Redesigning a Minibinder against the Transcriptional Regulator MraZ

The target is MraZ, a bacterial transcriptional regulator, here from Coriobacteriales; the sequence may be only one domain of it.

Target sequence: MYLTGTYRHNLDAKQRVTLPAPFRRQFDEQVCLVPVGDALYGFTPESHQAWVASFFEDGKPNPRNPKDVRLQMKLLASTVTLDLDSAGRLALGKLDATKLAKRSIERAVAVVGAGDHFEIWDADRFDREMADDDLEDLMFG

The site has three kinds of surface. One is acidic, with Glu129, Asp132, Asp133, Asp134 and Asp137. Another is basic, with Arg70, Lys74, Lys99, Lys102 and Arg103. Between and beside them lie greasy residues: Val36, Phe55, Leu71, Leu75, Leu135, Leu138 and Met139.

The binder is a 65-residue minibinder whose three helices all reach the target.

Starting design: SVFRALFRFFRARGDPRALYHLFFLRRLERQRRRRGPDATDDDAELADLLIDRRREILRRAVAAQ

Computed backbone of the complex, before any changes:
């Protein structure tokens, strides 16, 4: 899976977001959502497992390392799995209301490809995040 | 800045995975700082754990080269 591009949508009246067609083709029935920073990260069950594993040296937590145990516990407990409906929509209203409110996700969103996952942002926050990016300075400085 | 030094380091070595993780870290650190050091909710705790772990992973990647 390799998700790219930025797609802008409005949530509908039932707080559902439609996955862009290119993303929808790479998902089957479910999306794992993890609230990370200002965004909601979206994974397939398989890519979620791979992403979680990427934080651990041997692809799994060491049960004798308290930091590993706590990180795994928090990652998994923060994950909410939602079904895609027949129109490829995610019902974000099923999340804890504070997760949407803290991220200002109310109407206009950006659904952004990030390689092995996608990200759902409030559209204005996403624009500010991209405007704060000084990638040109890093590349040429 | 430490971020710029790490960016040049991993770019010069052609390590796109490390660059991806470096940008993830920079973005998450910036977002976490906006919430302030006193935030103790679940989002802040998860962000702190992810930041600390990604820093450790990148540090080991530098040491291995």
């Amino acid at each position: 899976m390799y998700l790219t591009g930025t797609y802008r949508h409005n949530l509908d009246a039932k707080q559902r977001v439609t996955l862009p067609a290119p993303f929808r083709r790479q998902f089957d029935e479910q999306v794992c959502l993890v609230p990370v920073g200002d965004a909601l990260y979206g994974f397939t069950p398989e890519s979620h497992q791979a992403w979680v594993a990427s934080f651990f040296e041997d692809g799994k937590p060491n049960p004798r390392n308290p930091k590993d145990v706590r990180l795994q516990m928090k990652l998994l407990a923060s994950t909410v799995t939602l079904d895609l409906d027949s129109a490829g929509r995610l019902a974000l209203g099923k999340l804890d209301a504070t997760k949407l409110a803290k991220r200002s996700i109310e109407r206009a969103v950006a659904v952004v490809g990030a390689g092995d996952h996608f990200e759902i942002w409030d559209a204005d926050r996403f624009d500010r995040e991209m405007a704060d990016d000084d990638l040109e300075d890093l590349m040429f400085g | 800045s430490v971020f710029r030094a790490l960016f040049r380091f991993f770019r010069a070595r052609g390590d796109p995975r490390a660059l991806y993780h470096l940008f993830f870290l920079r973005r998450l650190e910036r977002q976490r700082r906006r919430r302030g050091p006193d935030a103790t909710d679940d989002d802040a705790e998860l962000a702190d754990l992810l930041i600390d772990r990604r820093r450790e992973i990148l540090r080991r990647a530098v040491a291995a080269q």

In its model, helices 1 and 2 set arginines against the target's acids and phenylalanines against its greasy residues. The loop and the start of helix 3 offer acids to the basic patch, and the rest of helix 3 covers Phe55 and Leu71.

Structures and outcomes alike were computed: binding was judged from modelled complexes and how favorable their interfaces looked, never measured. Each step below was compared with the best design so far, called the reference, which at first was the starting design.

1. The swaps were R26F + L49Q + R53I + R54K, and the predicted affinity showed a large loss, so the reference stayed. In helix 2, binder Arg26 had paired with target Asp133 and Asp134; Phe26 rested on Asp134, Leu135 and Leu138 instead. In helix 3, Gln49 kept Leu71 but lost Lys74, and Ile53 kept Phe55 and Leu71 but lost the salt bridge to Asp68. Lys54 still touched Phe55. Losing two charged pairings probably hurt, though the swaps were not separated.

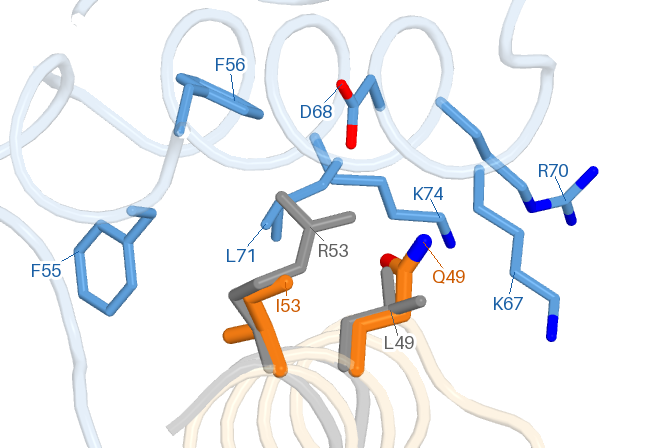
Binder swaps R53I and L49Q are shown near target Phe55, Asp68, Leu71 and Lys74, with old side chains gray, new ones orange and target residues blue. Each close-up shows one of several predicted models, with close polar atoms joined by dashes; the text follows the consensus of the predictions, so the two can differ.

2. For R35P + D41E + E45L + L50E, the interface was predicted to be worse than the reference's, and none of the swaps was kept. Binder Glu45 had bridged target Arg70 and Lys74; Leu45 only rested on Lys74. Leu50 had sat among Val36, Phe55 and Leu75, whereas Glu50 met Val36 and hydrogen-bonded to Tyr41 and Trp51. Glu41 lost Lys102, and Pro35 touched nothing steadily. The whole pose shifted, so no swap can be singled out, but an acid in a greasy spot is a plausible liability.

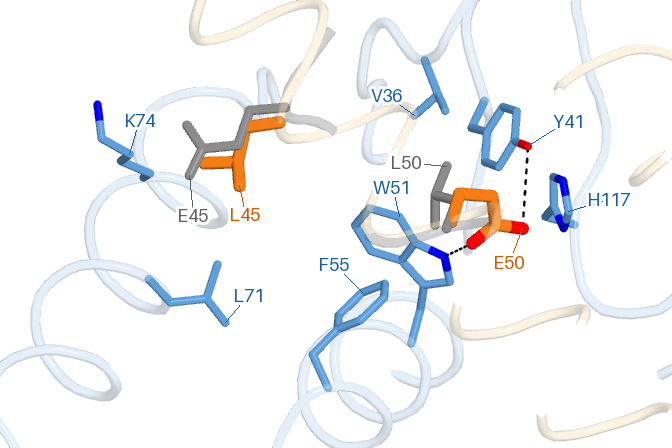
Binder swaps L50E and E45L are shown near target Val36, Tyr41, Trp51, Phe55 and Lys74, with the old binder laid onto the new pose.

3. According to the prediction, the R27P + I57N variant bound the target worse than the reference, which was retained. Binder Arg27, in helix 2, had bridged target Glu119, hydrogen-bonded to Tyr41 and lain against Trp121 and Glu129. Pro27 kept only Glu129. In helix 3, Asn57 traded Ile57's greasy contact with Phe55 for a hydrogen bond to that residue's backbone. Proline carries no charge to answer Glu119, which may explain part of the loss.

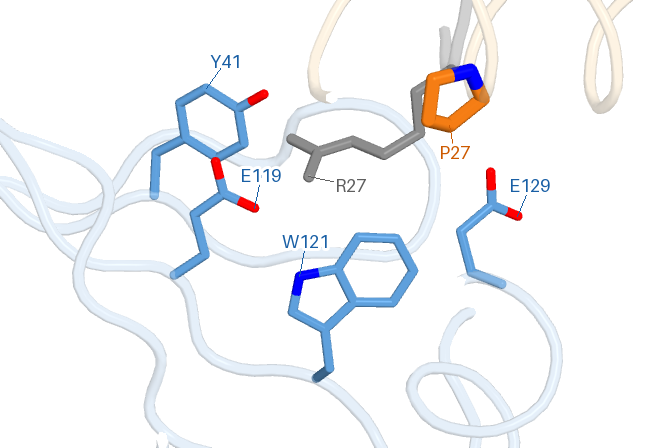
Binder swap R27P is shown near target Tyr41, Glu119, Trp121 and Glu129.

4. The R30Q + R54E variant was built from the reference and was predicted to be the stronger binder; both swaps were carried forward. In helix 2, Arg30 had formed a salt bridge with target Glu129, while Gln30 made only faint contact with Glu129 and Asp134. In helix 3, Glu54 lay against Phe55 just as Arg54 had. Elsewhere binder Leu50 gained Leu71, but Arg27 lost its hydrogen bond to Tyr41. These contacts do not explain the gain.

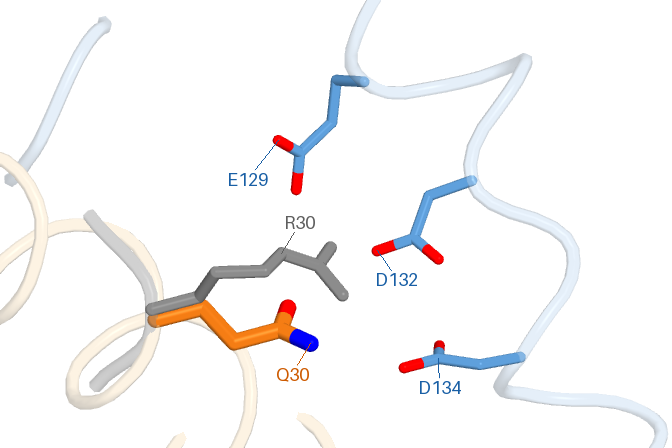
Binder swap R30Q is shown near target Glu129, Asp132 and Asp134.

5. The swaps R35W + A39D came with a predicted gain in affinity, and both joined the reference. At the end of helix 2, Arg35 had made only slight contact with target Lys102. Trp35 covered Gly37 and Lys102 and hydrogen-bonded to Asp38. In the loop, Ala39 had touched nothing steadily, while Asp39 formed a salt bridge with Lys102. A broad aromatic ring and a matching charge both plausibly suit this corner, though the two were not tested apart.

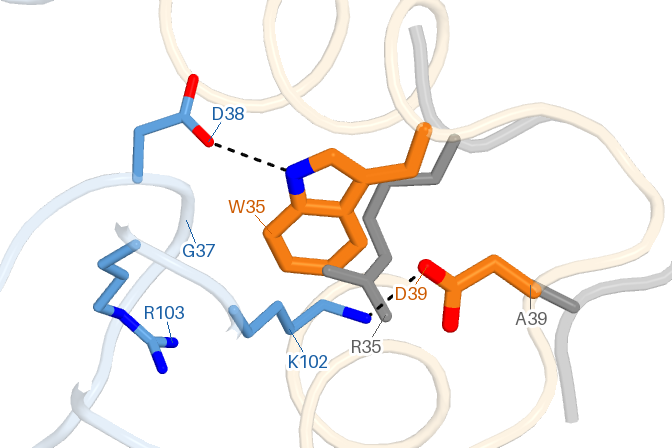
Binder swaps R35W and A39D are shown near target Gly37, Asp38, Lys102 and Arg103.

6. For F23L + Q30Y, the interface was predicted to be about equal to the reference's, so the reference stood. In helix 2, Phe23 had rested on target Leu135; Leu23 met Leu135 and Leu138 only weakly. Tyr30 gained contact and a hydrogen bond with Asp132, where Gln30 had lightly touched Glu129. The smaller side chain at 23 may have offset the gain at 30.

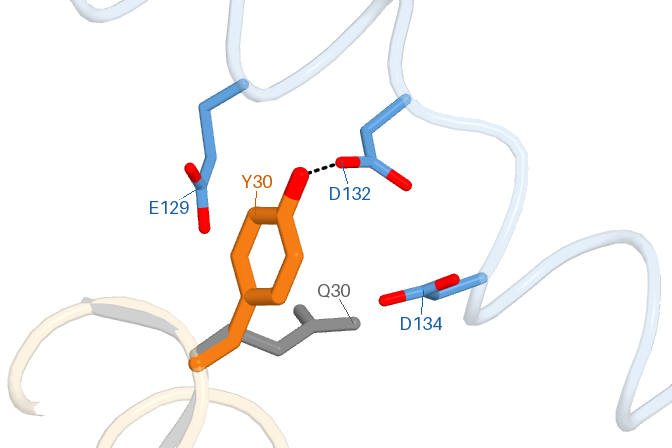
Binder swap Q30Y is shown near target Glu129, Asp132 and Asp134.

7. According to the prediction, the R4M + Y20K + L50P + R53Y variant bound the target far worse than the reference, which remained in place. The reference had Arg4 paired with target Asp137, Tyr20 hydrogen-bonded to Trp51, Leu50 on Phe55 and Leu71, and Arg53 bridged to Asp68. The variant's placement was too uncertain for its contacts to be read. Proline tends to disrupt a helix, so L50P, within helix 3, is a reasonable suspect, but not a proven one.

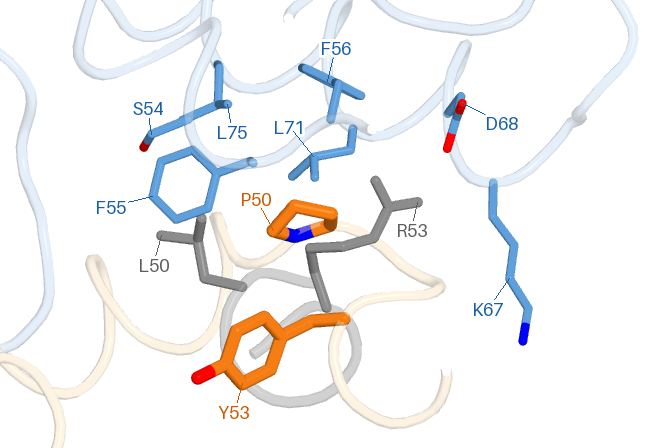
Binder swaps R53Y and L50P are shown near target Phe55, Asp68, Leu71 and Leu75, with the variant laid onto the earlier design's pose.

8. The F24M + L46Q variant was built from the reference and was predicted to be the weaker binder; neither swap was kept. In helix 2, Phe24 had touched target Val36, Tyr41 and Phe55, and Met24 kept only Tyr41. In helix 3, Gln46 gave up Leu46's contact with Lys74, kept Leu75, and gained hydrogen bonds to Ser78 and the backbone of Pro35. Those polar gains apparently did not repay the lost greasy contact.

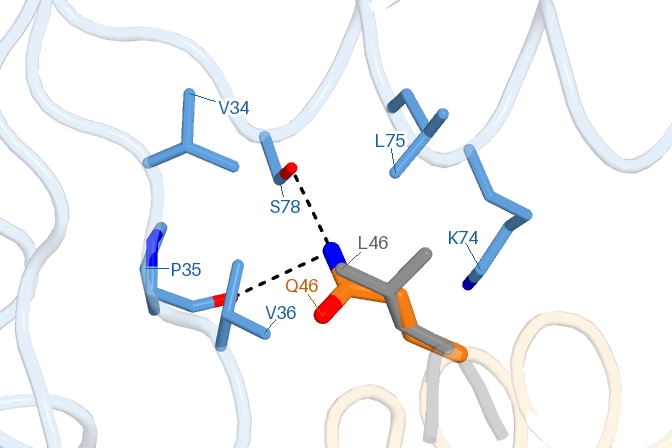
Binder swap L46Q is shown near target Pro35, Lys74, Leu75 and Ser78.

9. With R17F + R53Y there was a predicted loss of affinity, and the reference was unchanged. Residue 17, in helix 2, had no steady target contact before or after. In helix 3, Arg53 had bridged target Asp68 and hydrogen-bonded to the backbone of Phe55. Tyr53 touched more residues, including Phe56 and Lys67, and hydrogen-bonded to Asp68, but it is neutral. The missing charge pair may matter more than the added contacts.

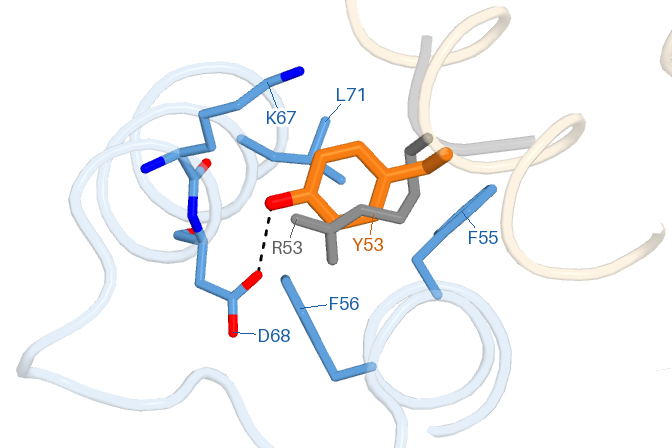
Binder swap R53Y is shown near target Phe55, Phe56, Lys67, Asp68 and Leu71.

10. For R17K + D41H + E45K + E54D, the interface was predicted to be about equal to the reference's, and nothing was carried forward. In the loop, His41 lost Asp41's salt bridge to target Lys102 but hydrogen-bonded to Thr98. In helix 3, Lys45 lost the bridges to Arg70 and Lys74, leaving a faint contact with Lys74. Lys17 gained Ser54, and Asp54 still met Phe55. The new contacts may have balanced the lost charge pairs.

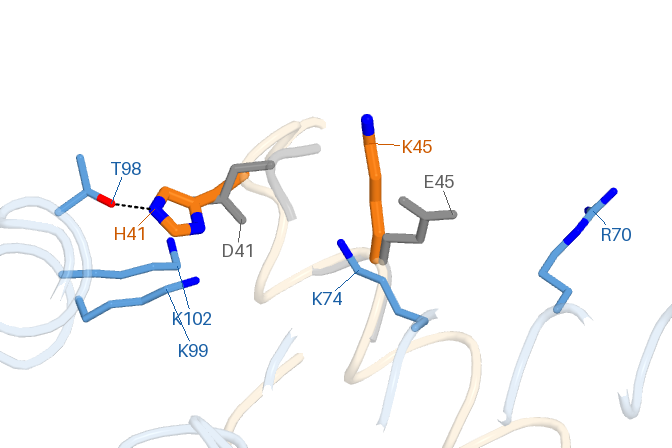
Binder swaps D41H and E45K are shown near target Arg70, Lys74, Thr98 and Lys102.

11. According to the prediction, the R27E + W35R variant bound the target worse than the reference, which was kept. Both swaps lie in helix 2. Arg27 had paired with target Glu119; Glu27 had no steady contact. Trp35 had covered Gly37 and Lys102, while Arg35 bridged Asp38 but sat close to Lys102, Arg103 and Arg125. Like charges repel, which could count against both swaps.

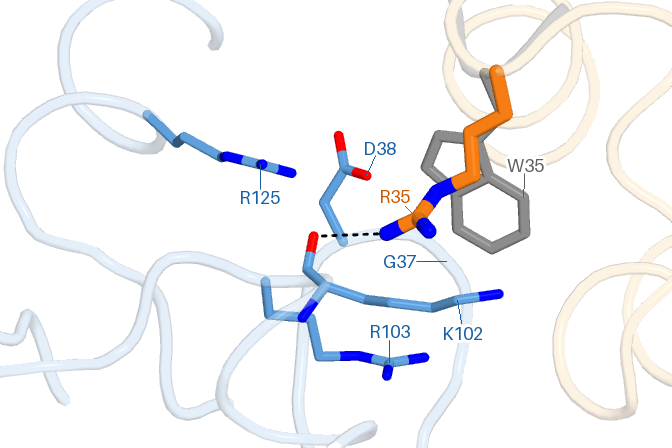
Binder swap W35R is shown near target Gly37, Asp38, Lys102, Arg103 and Arg125.

12. The R26H + D42Q variant was built from the reference and was predicted to be neither stronger nor weaker, so the reference stayed. In helix 2, Arg26 had rested on target Asp134; His26 brushed Leu135 and Leu138. In helix 3, Asp42 had bridged Lys74, while Gln42 made only light contact with Lys74 and Lys99. Binder Phe23 gained Met139, which may have helped to compensate.

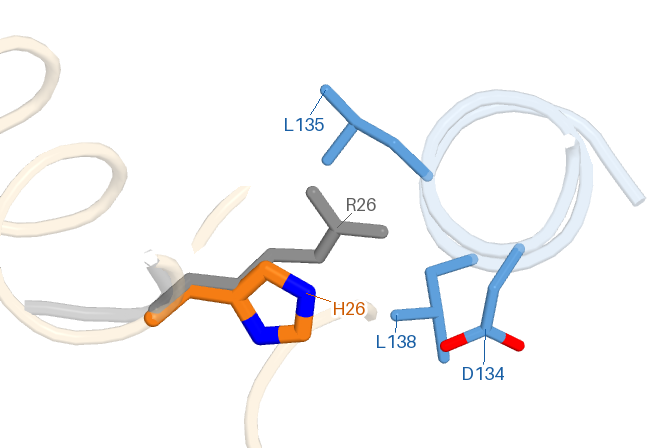
Binder swap R26H is shown near target Asp134, Leu135 and Leu138.

13. The swaps R8S + W35H + L46V + L50W brought a predicted loss of affinity, and all were dropped. Trp50, in helix 3, reached target Val36, Trp51 and Leu75 as well as Leu50's partners, Phe55 and Leu71. Yet Val46 lost Leu75, His35 lost Gly37, Ser8 lost a faint contact with Gly141, and binder Arg53 no longer lay against Phe55. The bulkier Trp50 may have disturbed its neighbors.

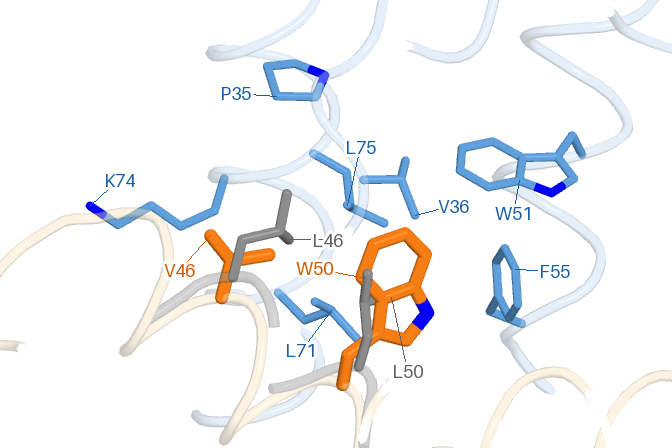
Binder swaps L50W and L46V are shown near target Val36, Trp51, Phe55, Lys74 and Leu75.

14. For R4S + R26S, the interface was predicted to be about equal to the reference's, which therefore stood. In helix 1, Arg4 had bridged target Asp137 and touched Leu138; Ser4 instead hydrogen-bonded to the backbone of Gly141. In helix 2, Ser26 kept only a faint touch on Leu138 in place of Asp134. The new hydrogen bond may have made up for some of the lost charge pairing.

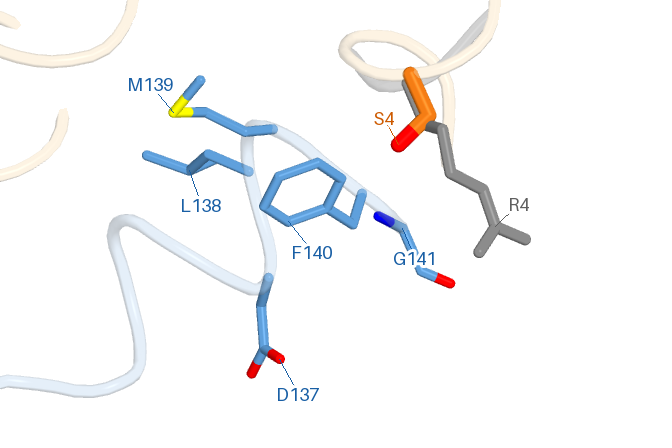
Binder swap R4S is shown near target Asp137, Leu138 and Gly141.

15. According to the prediction, the R8K + R26Q variant bound the target no differently from the reference, which was retained. Lys8, in helix 1, exchanged a slight contact with target Gly141 for one with Met139. Gln26, in helix 2, swapped Asp134 for weak contact with Leu135 and Leu138. Such small changes in contact fit a flat result.

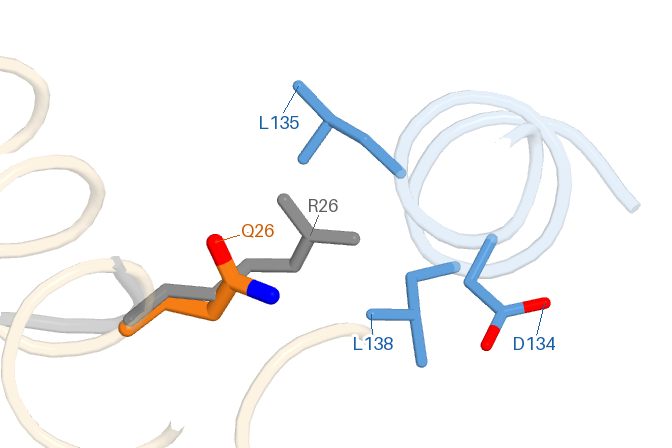
Binder swap R26Q is shown near target Asp134, Leu135 and Leu138.

16. The F7Y + Y20K + Q30R + R59A variant was built from the reference and was predicted to be the stronger binder; all four swaps were carried forward. In helix 1, Tyr7 gained target Met139. In helix 2, Lys20 replaced Tyr20's hydrogen bond to Trp51 with a salt bridge to Asp116, and Arg30, the starting residue restored, bridged Glu129 and Asp133. Residue 59 touched nothing steadily either way. The new opposite-charge pairs probably helped, though no swap was isolated.

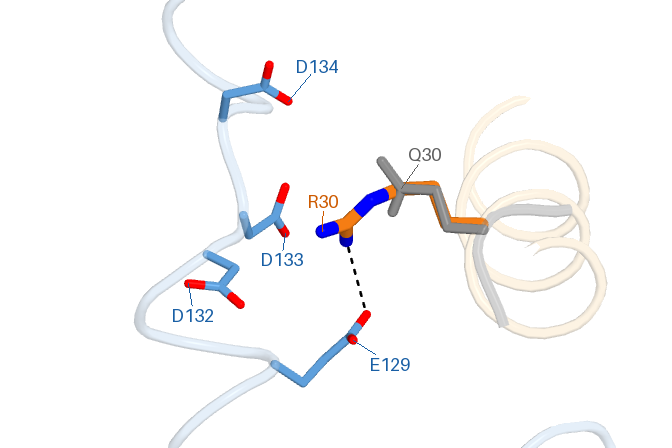
Binder swap Q30R is shown near target Glu129, Asp132, Asp133 and Asp134.

17. L50W + E56Q gave a predicted loss of affinity, and the reference held. Trp50 again reached target Val36, Trp51, Leu71 and Leu75 beyond Leu50's contact with Phe55, and binder Arg53 again came away from Phe55. Gln56, also in helix 3, lost Glu56's salt bridge to Lys67. The missing charge is one likely cause, and the bulk of Trp50 may be another.

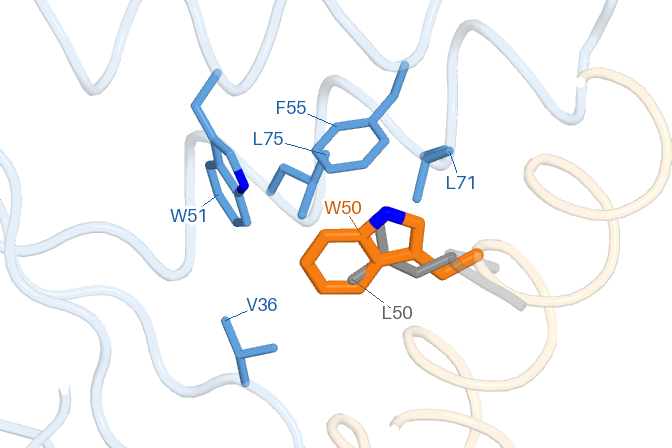
Binder swap L50W is shown near target Val36, Trp51, Phe55, Leu71 and Leu75.

18. For F23L + D43N + E45G + R53I, the interface was predicted to be far worse than the reference's, and every swap was dropped. In helix 3, Asp43 had bridged target Lys99 and Arg103, while Asn43 hydrogen-bonded to the backbone of Gly37. Gly45 lost Arg70 and Lys74, and Ile53 lost Asp68. In helix 2, Leu23 kept Leu135 but not Met139. The pose shifted, and the loss of several charge pairs together is a plausible reason.

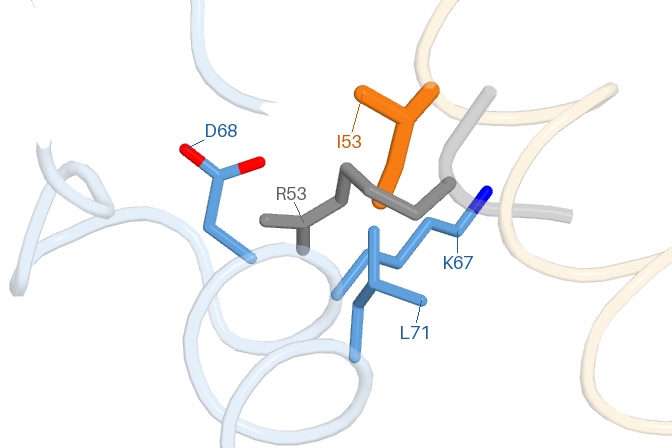
Binder swap R53I is shown near target Lys67, Asp68 and Leu71, with the old binder laid onto the new pose.

19. According to the prediction, the F24A + R30H + W35S + D43Y variant bound the target far worse than the reference, which was left unchanged. In helix 2, Ala24 and Ser35 had no steady contact, where Phe24 had met target Val36, Tyr41 and Phe55, and Trp35 had met Gly37, Asp38 and Lys102. His30 lost the bridges to Glu129 and Asp133 but hydrogen-bonded to Asp132. In helix 3, Tyr43 lost the bridges to Lys99 and Arg103. Two large aromatics shrank at once, which likely contributed.

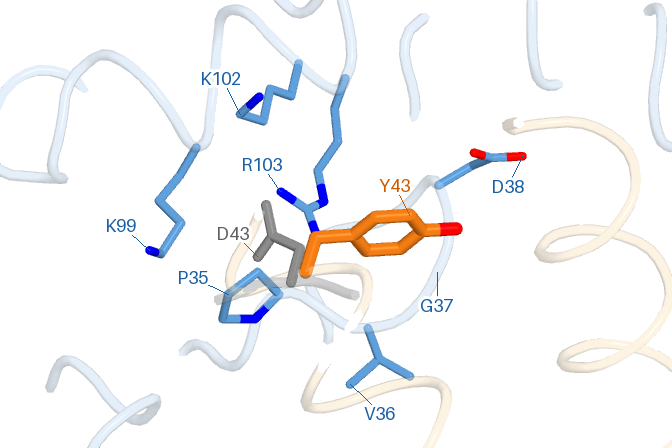
Binder swap D43Y is shown near target Gly37, Lys99, Lys102 and Arg103.

The overall best was the design from step 16, predicted to bind far better than the starting design. It differs from the start by F7Y + Y20K + R35W + A39D + R54E + R59A.

Final design: SVFRALYRFFRARGDPRALKHLFFLRRLERQRRRWGPDDTDDDAELADLLIDREREILARAVAAQ

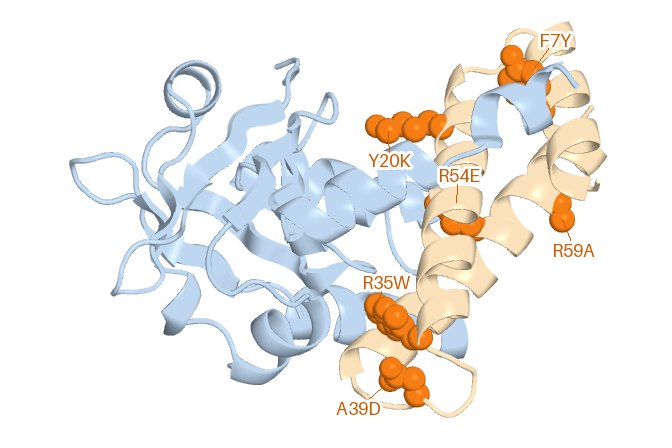
The whole final complex is shown with the target pale blue, the binder pale orange and the side chains that differ from the start as orange spheres.

What this target wants, as far as the predictions show, is a binder that matches its charges around a greasy center. Against the basic patch they favor acids: Asp43 and Glu45 in helix 3, with Asp39 and Asp41 in the loop. Replacements at 43 appeared only in clearly weaker variants, but E45K, D41H and D42Q each sat in variants that held level, so no single acid is proven essential.

Against the target's acids, the predictions favor Arg27 facing Glu119 and Arg53 facing Asp68; every variant that changed either one fell behind. Position 30 is less clear, since both losing and regaining arginine accompanied gains. Position 26 tolerated His, Ser and Gln, and position 4 tolerated Ser.

For the greasy surface, they favor Phe24, Leu46 and Leu50, and a broad Trp35 beside Gly37 and Lys102. Things to avoid are an acid, proline or tryptophan at 50, a small side chain at 24 or 35, and a basic one at 35 near Lys102 and Arg103. Most of these swaps were tried in company, so each lesson is a lead to test singly, not a settled rule.